# Substitutions in a minibinder against a bacterial TIR domain protein

The target is a toll/interleukin-1 receptor (TIR) domain-containing protein from Alphaproteobacteria: MIFISYAKEDHAFACELYLGLFSVGLDPWMDKPPPPHQINGLQVGQRWEAVLNAKIRAADHVLLLLSPRSVRKRGYVQTEFRMALRLMNEMPDDQVFVLPVVSEKCDVPSLRVGQIDLLDLQWEEVRQADIPTFVSRLALAAQGVRP

The starting design is a 77-residue minibinder: SEEERIHRRLMKEFKRAKKRIEELFEELGDVPQKYYQFLEYLAERAKDADVEELRRLVGYLSAFVAALERKLAKKRQ

Co-folded model of the target and the binder:
């Protein structure tokens, strides 16, 4: 499962990324997914913080959608970024867990949690036109299939 | 116009890819309903898509074709 962490204002881009990941057989999750996947998101009556925390802990990867909005946003999106980095600190150094994706030019901030800073991670710039190519590369890497 | 020509070309590519996916669904068998629903959702979006969106939708279907072809090739080995 790939947990998609995004600021509310980036919902449209996150939805396209979700569809791309789904198209190549990667298992995306987001709180408000696009049609026809709404049944897979948060449901009425759920304790949303508990669900998000459980999903992040259960994820094979956490995709951090970086944009001018999310890097400067206060509130829960910053909590998700820090939680993902905290979990990464508990993993082997060679394990790929956090996937930083820059959707729009922004100053990627220093965000240090334990031994790891967001600036230490290789990120990829992915515009909407790049999504099909990006997810195809991820799918091949995840399956161990050589290009 | 040139934009109209590009749109017609992309729609043709979209329809070709959609047909290929439907063929792959049949060859694979036991394809979960969520993938049929996904294809229909993208087909619905394509009806009113401009060039930029249609190019993206063709991209999604091309990636889907490649993924299904890899799955089929693996099943036949």
């Amino acid at each position: 499962m790939i947990f998609i962490s995004y600021a509310k204002e980036d919902h449209a881009f996150a939805c396209e990324l979700y569809l791309g990941l789904f198209s190549v057989g990667l298992d995306p999750w987001m709180d408000k997914p696009p049609p026809p996947h709404q049944i897979n998101g948060l449901q009425v009556g759920q304790r949303w913080e508990a669900v998000l925390n459980a999903k992040i802990r259960a994820a094979d990867h956490v995709l951090l959608l970086l944009s001018p909005r999310s890097v400067r946003k206060r509130g829960y999106v910053q909590t998700e970024f820090r939680m993902a980095l905290r979990l990464m600190n508990e993993m082997p150094d060679d394990q790929v867990f956090v996937l930083p994706v820059v959707s729009e030019k922004c100053d990627v901030p220093s965000l240090r949690v334990g031994q790891i800073d967001l600036l230490d991670l290789q990120w990829e710039e992915v515009r909407q036109a790049d999504i099909p190519t990006f997810v195809s590369r991820l799918a091949l890497a995840a399956q161990g299939v050589r290009p | 116009s040139e934009e109209e020509r590009i749109h017609r070309r992309l729609m043709k590519e979209f329809k070709r890819a959609k047909k290929r996916i439907e063929e792959l669904f049949e060859e694979l068998g036991d394809v979960p309903q969520k993938y049929y629903q996904f294809l229909e959702y993208l087909a619905e979006r394509a009806k009113d898509a401009d060039v930029e969106e249609l190019r993206r939708l063709v991209g999604y279907l091309s990636a889907f074709v490649a993924a299904l072809e890899r799955k089929l090739a693996k099943k036949r080995q």

The target's site is largely helical, with acidic Glu16 beside a mostly nonpolar stretch of Leu19, Gly20, Phe22, Ser23 and Val24. A loop contributes Pro35, Pro36 and His37, and another helical segment supplies Gln128, Ile131 and Pro132. The binder faces this surface with helices 2 and 3.

All structures, and all gains or losses in binding, are computed rather than measured. Each design is compared with its parent, the best design so far.

## 1. Arg56 to Pro

What does proline do at this position in helix 3? It is predicted to diminish binding sharply. Arg56 forms a salt bridge with the target's Glu16 and a hydrogen bond to its Gln128, whereas the variant cannot be placed reliably. Proline removes the charge and probably distorts the helix too. The parent stays.

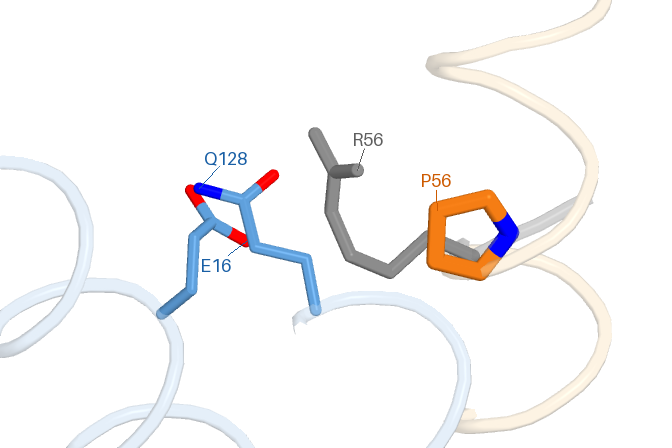
Arg56 to Pro, overlaid on the parent's pose near target Glu16 and Gln128, with the old side chain gray, the new one orange and target residues blue. The close-ups each come from a single predicted structure, whose polar contacts are dashed; the discussion ignores those that don't recur across predictions.

## 2. Arg45 to Tyr

How does an aromatic ring fare here in helix 2? The substitution is predicted to be strongly deleterious and is dropped. Arg45 also pairs with the target's Glu16. Uncharged tyrosine cannot make that salt bridge, which may explain why no dependable complex emerges.

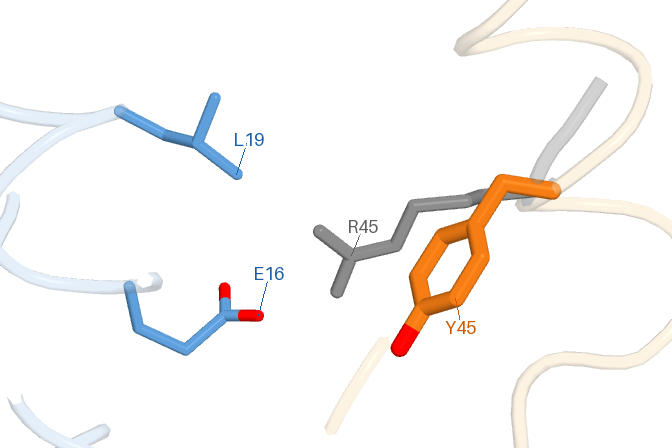
Arg45 to Tyr, overlaid on the parent's pose near target Glu16 and Leu19.

## 3. Gln37 to Arg

What if helix 2 gains a positive charge? This is predicted to diminish binding greatly, so the parent stays. Gln37 rests against the target's Pro36, and with arginine the binder's placement becomes uncertain. A longer, charged side chain may fit poorly beside that loop.

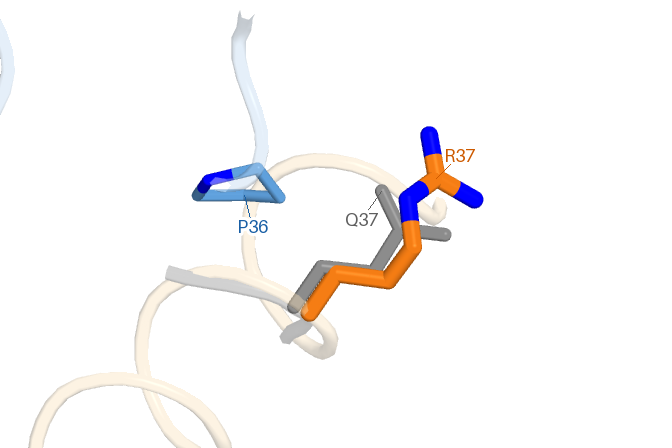
Gln37 to Arg beside target Pro36.

## 4. Tyr35 to Lys

What follows when lysine replaces this ring in helix 2? The change is predicted to boost binding, and Lys35 is carried forward. Both residues lie against the target's Phe22, so the contacts do not explain the gain. Possibly lysine's carbon chain covers the ring while its charged tip stays in water.

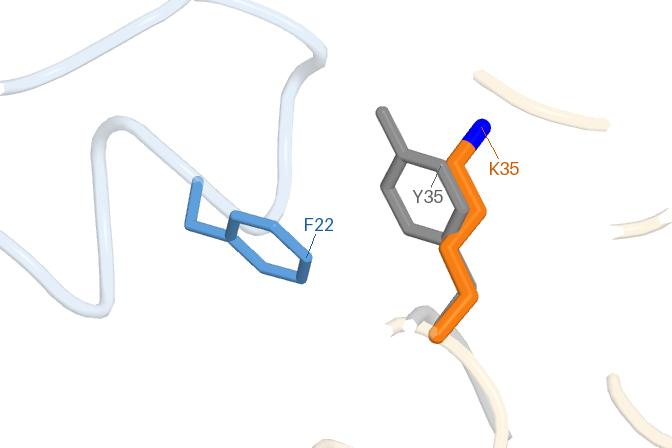
Tyr35 to Lys beside target Phe22.

## 5. Gly59 to Asn

How does adding a side chain here in helix 3 affect the design? It is predicted to be highly deleterious, and glycine stays. Gly59 only grazes the target's Pro132, and the variant has no trustworthy docking arrangement. There may be too little room for asparagine.

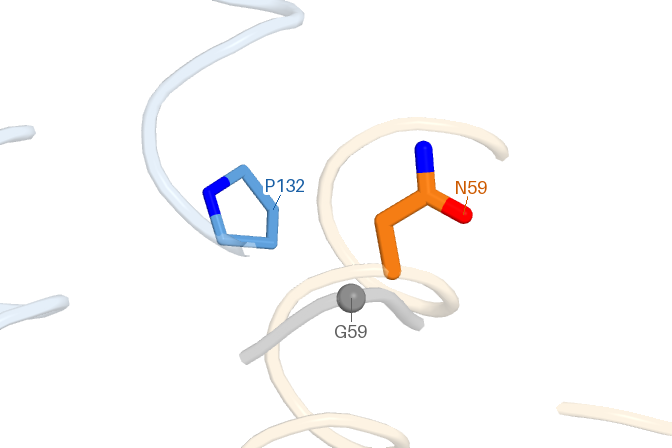
Gly59 to Asn beside target Pro132.

## 6. Phe64 to Tyr

What does an extra hydroxyl do on this helix 3 ring? It is predicted to diminish binding severely, leaving the parent in place. Phe64 sits against the target's Ser23, while the tyrosine design cannot be positioned with confidence. The hydroxyl may crowd the site or be buried without a partner.

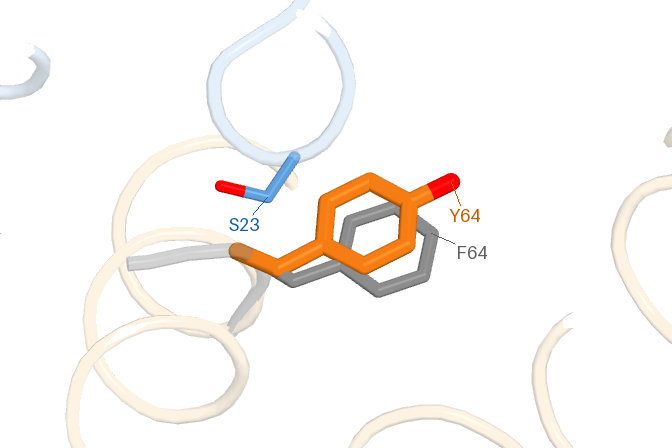
Phe64 to Tyr, overlaid on the parent's pose near target Ser23.

## 7. Lys34 to Met

What happens when this helix 2 lysine gives way to a nonpolar chain? The substitution is predicted to be strongly beneficial, and Met34 joins Lys35 in the parent. Lys34 touches the target's Phe22. Methionine keeps that contact and also reaches Pro36 and His37 in the target's loop. Its flexible, uncharged side chain probably settles among these rings without the cost of pulling a charge out of water.

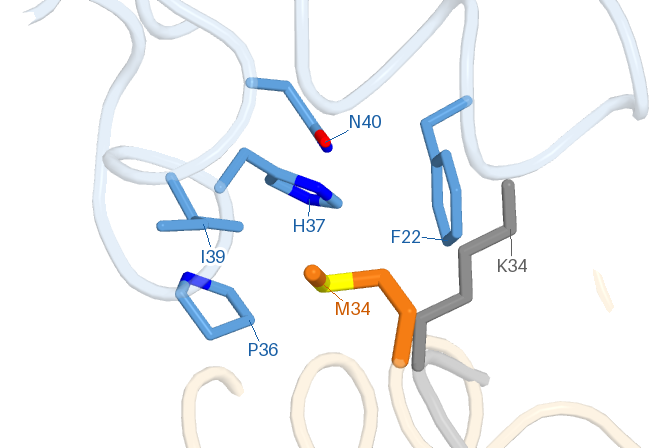
Lys34 to Met among target Phe22, Pro36, His37, Ile39 and Asn40.

## 8. Gly59 to Asn

How does this helix 3 substitution fare with Met34 present? Again it is predicted to diminish binding greatly, and it is set aside. Glycine's light contact with the target's Pro132 gives way to an uncertain complex, suggesting that the gain on helix 2 cannot offset crowding here.

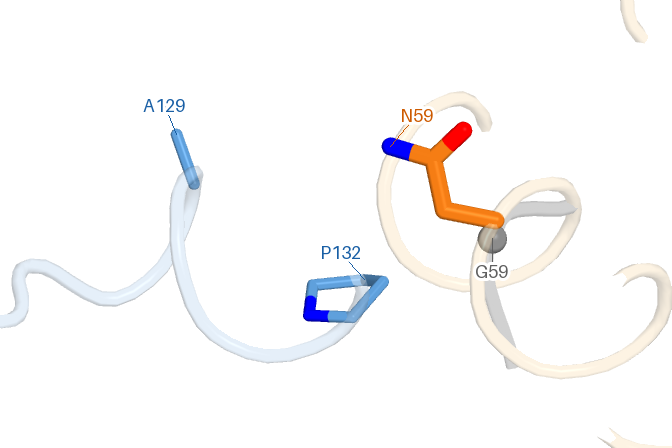
Gly59 to Asn, overlaid on the parent's pose near target Ala129 and Pro132.

## 9. Gln37 to Tyr

What does tyrosine bring to this helix 2 position? It is predicted to be deleterious, so Gln37 remains. Both side chains lean on the target's Pro36, leaving the loss unexplained by contacts. Aromatic rings often stack well on proline, but that tendency yields no predicted advantage here.

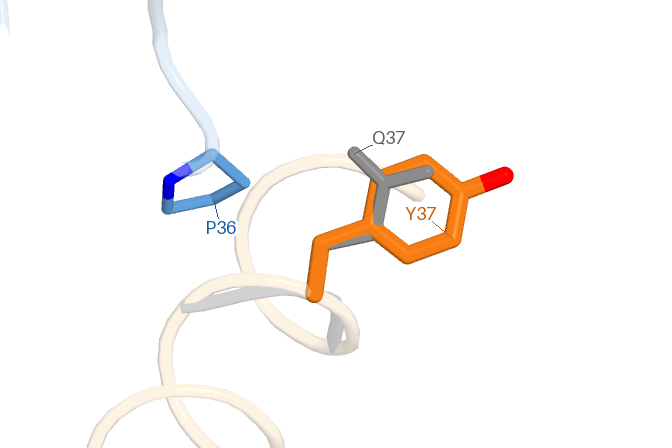
Gln37 to Tyr beside target Pro36.

## 10. Phe64 to Val

What if this helix 3 residue shrinks but stays nonpolar? Valine is predicted to diminish binding markedly and is not kept. The parent's ring covers the target's Ser23, while the variant finds no convincing placement. Together with the tyrosine result, this suggests that both size and a nonpolar tip matter.

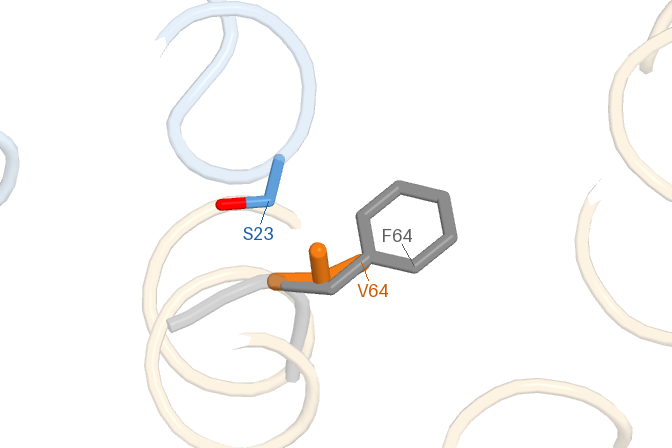
Phe64 to Val, overlaid on the parent's pose near target Ser23.

## 11. Arg56 to Val

How does valine compare with arginine here in helix 3? It is predicted to diminish binding, and the parent stands. Valine still touches the target's Gln128 but loses the hydrogen bond to it, along with the salt bridge to target Glu16 and contact with Pro132. Arginine's reach and charge appear useful, and the heavier predicted loss with proline may reflect added backbone strain.

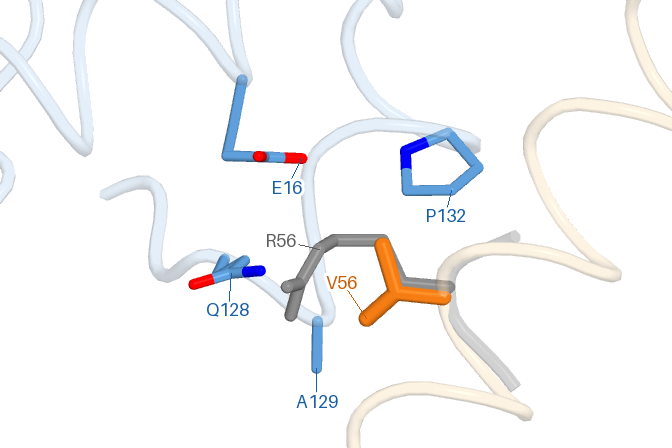
Arg56 to Val near target Glu16, Gln128, Ala129 and Pro132.

## 12. Lys35 to Met

What does methionine do next door to Met34 in helix 2? Here it is predicted to be strongly deleterious, so lysine stays. Lys35 lies along the target's Phe22, and the variant lacks a reliable bound arrangement. Since lysine outranks both tyrosine and methionine, its charge may matter, though no contact shows why.

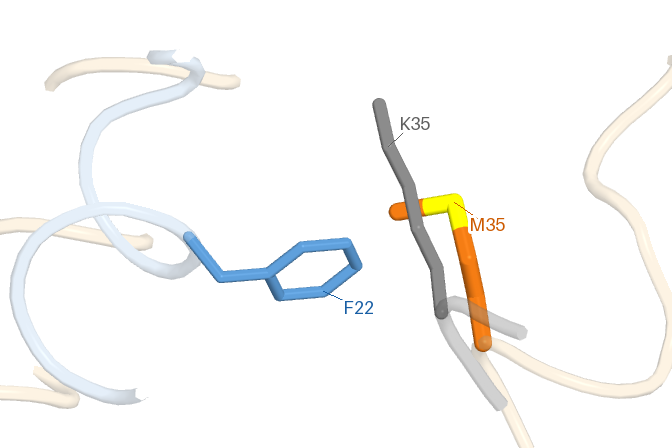
Lys35 to Met, overlaid on the parent's pose near target Phe22.

## 13. Gln37 to Val

How does a short, branched residue fare at this helix 2 position? The substitution is predicted to diminish binding steeply and is discarded. Glutamine reaches the target's Pro36, whereas the valine design's position is unresolved. With arginine and tyrosine also ranking lower, glutamine may offer a suitable mix of length, slenderness and neutrality.

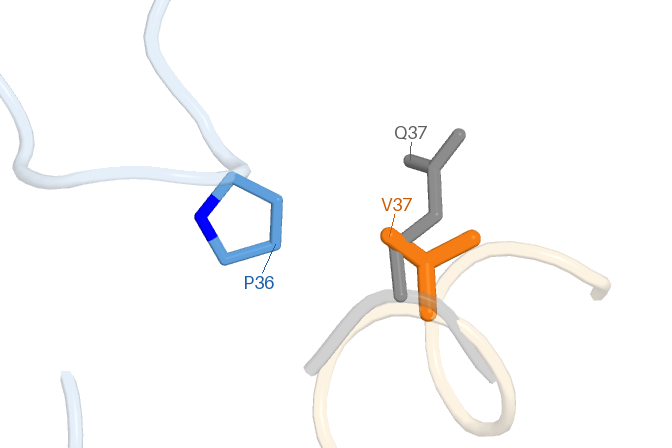
Gln37 to Val beside target Pro36.

## 14. Tyr41 to Leu

What if leucine replaces this aromatic residue in helix 2? The change is predicted to be severely deleterious, and Tyr41 is retained. Its ring spans the target's Leu19, Pro35 and Pro36, and without it no credible complex is modelled. Leucine may be too small to bridge helix and loop.

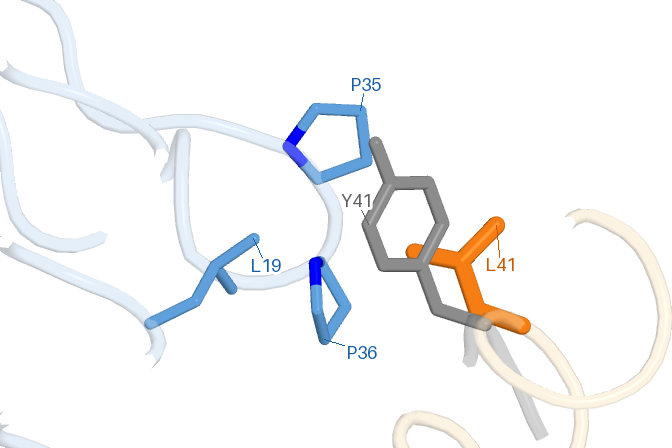
Tyr41 to Leu, overlaid on the parent's pose near target Leu19, Pro35 and Pro36.

## 15. Ala63 to Asn

What comes of placing an amide here in helix 3? It is predicted to be beneficial, and Asn63 enters the parent. Alanine only brushes the target's Ser23, Val24 and Ser136. Asparagine rests against target Val24 and hydrogen-bonds to the backbone of Pro132. The gain plausibly comes from filling spare room while giving the amide a carbonyl partner.

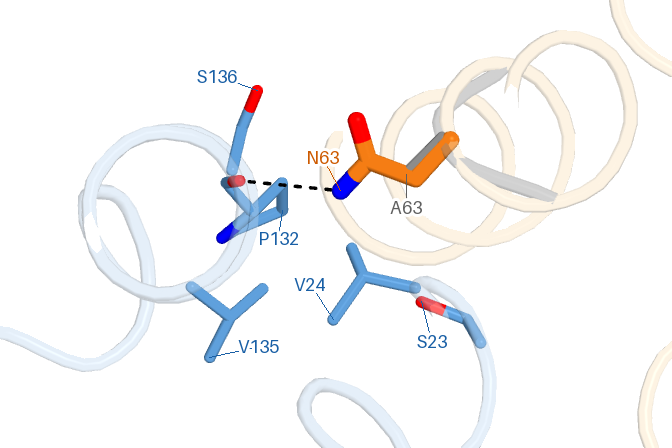
Ala63 to Asn among target Ser23, Val24, Pro132, Val135 and Ser136.

## 16. Ala67 to Glu

How does a negative charge fare one turn farther along helix 3? It is predicted to diminish binding drastically, so alanine stays. Ala67 meets the target's Val24, while the glutamate design has no well-defined placement. A larger, charged group probably suits this nonpolar contact poorly.

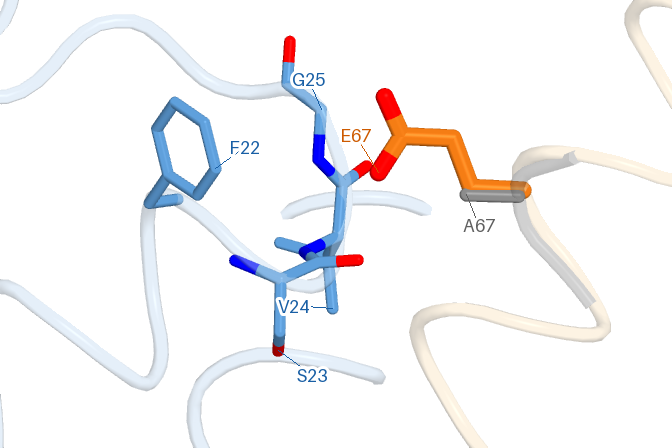
Ala67 to Glu, overlaid on the parent's pose near target Phe22, Ser23, Val24 and Gly25.

## 17. Tyr60 to Arg

What happens when arginine takes this helix 3 position? The substitution is predicted to be highly deleterious and is not adopted. Tyr60 hydrogen-bonds to the side chain and backbone of the target's Glu16, and nestles against its Leu19, Gly20, Ile131 and Pro132. With arginine the bound arrangement is uncertain. Although it could pair with glutamate, it probably cannot reproduce the ring's fit.

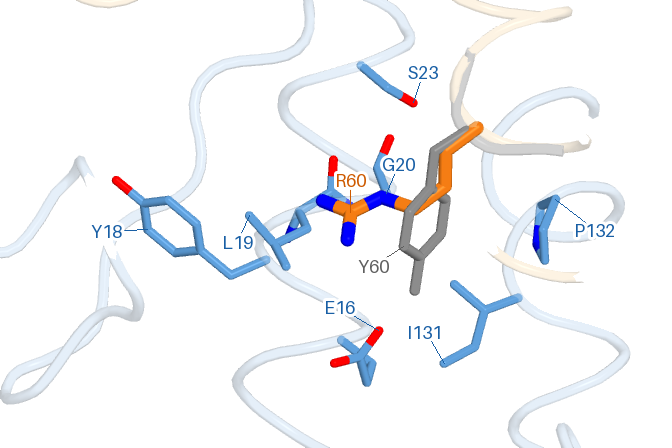
Tyr60 to Arg, overlaid on the parent's pose near target residues including Glu16, Leu19, Gly20, Ile131 and Pro132.

## What the predictions favor

The best design combines Tyr35 to Lys, Lys34 to Met and Ala63 to Asn, which together are predicted to boost binding greatly over the start, with a confidently modelled interface.

Its sequence is: SEEERIHRRLMKEFKRAKKRIEELFEELGDVPQMKYQFLEYLAERAKDADVEELRRLVGYLSNFVAALERKLAKKRQ

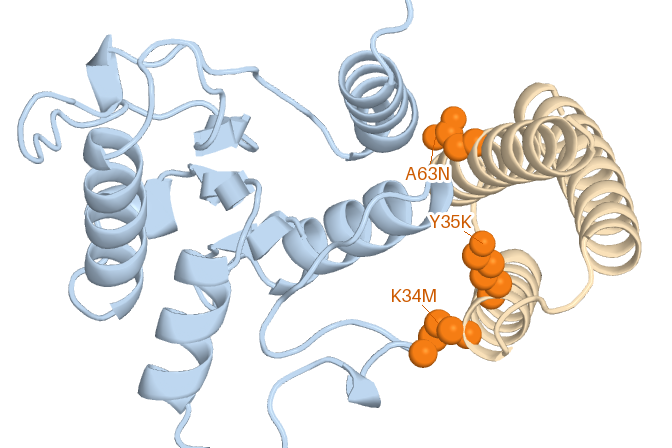
The whole final complex, with the target pale blue, the binder pale orange and side chains that differ from the start as orange spheres.

On binder helix 2, the predictions favor flexible, nonpolar Met34 between the target's Phe22 and its loop, with charged Lys35 and neutral, polar Gln37 nearby. Aromatic Tyr41 links the target's helix and loop. The binder's Phe38 covers target Leu19, Phe22 and Ser23, though no substitution tests it.

Around the target's Glu16, they favor salt bridges from binder Arg45 and Arg56 and the hydrogen-bonding ring of Tyr60. Elsewhere on helix 3, they favor an amide at 63 that reaches the target's backbone, phenylalanine at 64, and small residues at 59 and 67.

They argue against proline at binder position 56, removing either salt bridge, shrinking the rings at 41 and 64, adding a hydroxyl at 64, or placing an acidic side chain against the target's Val24.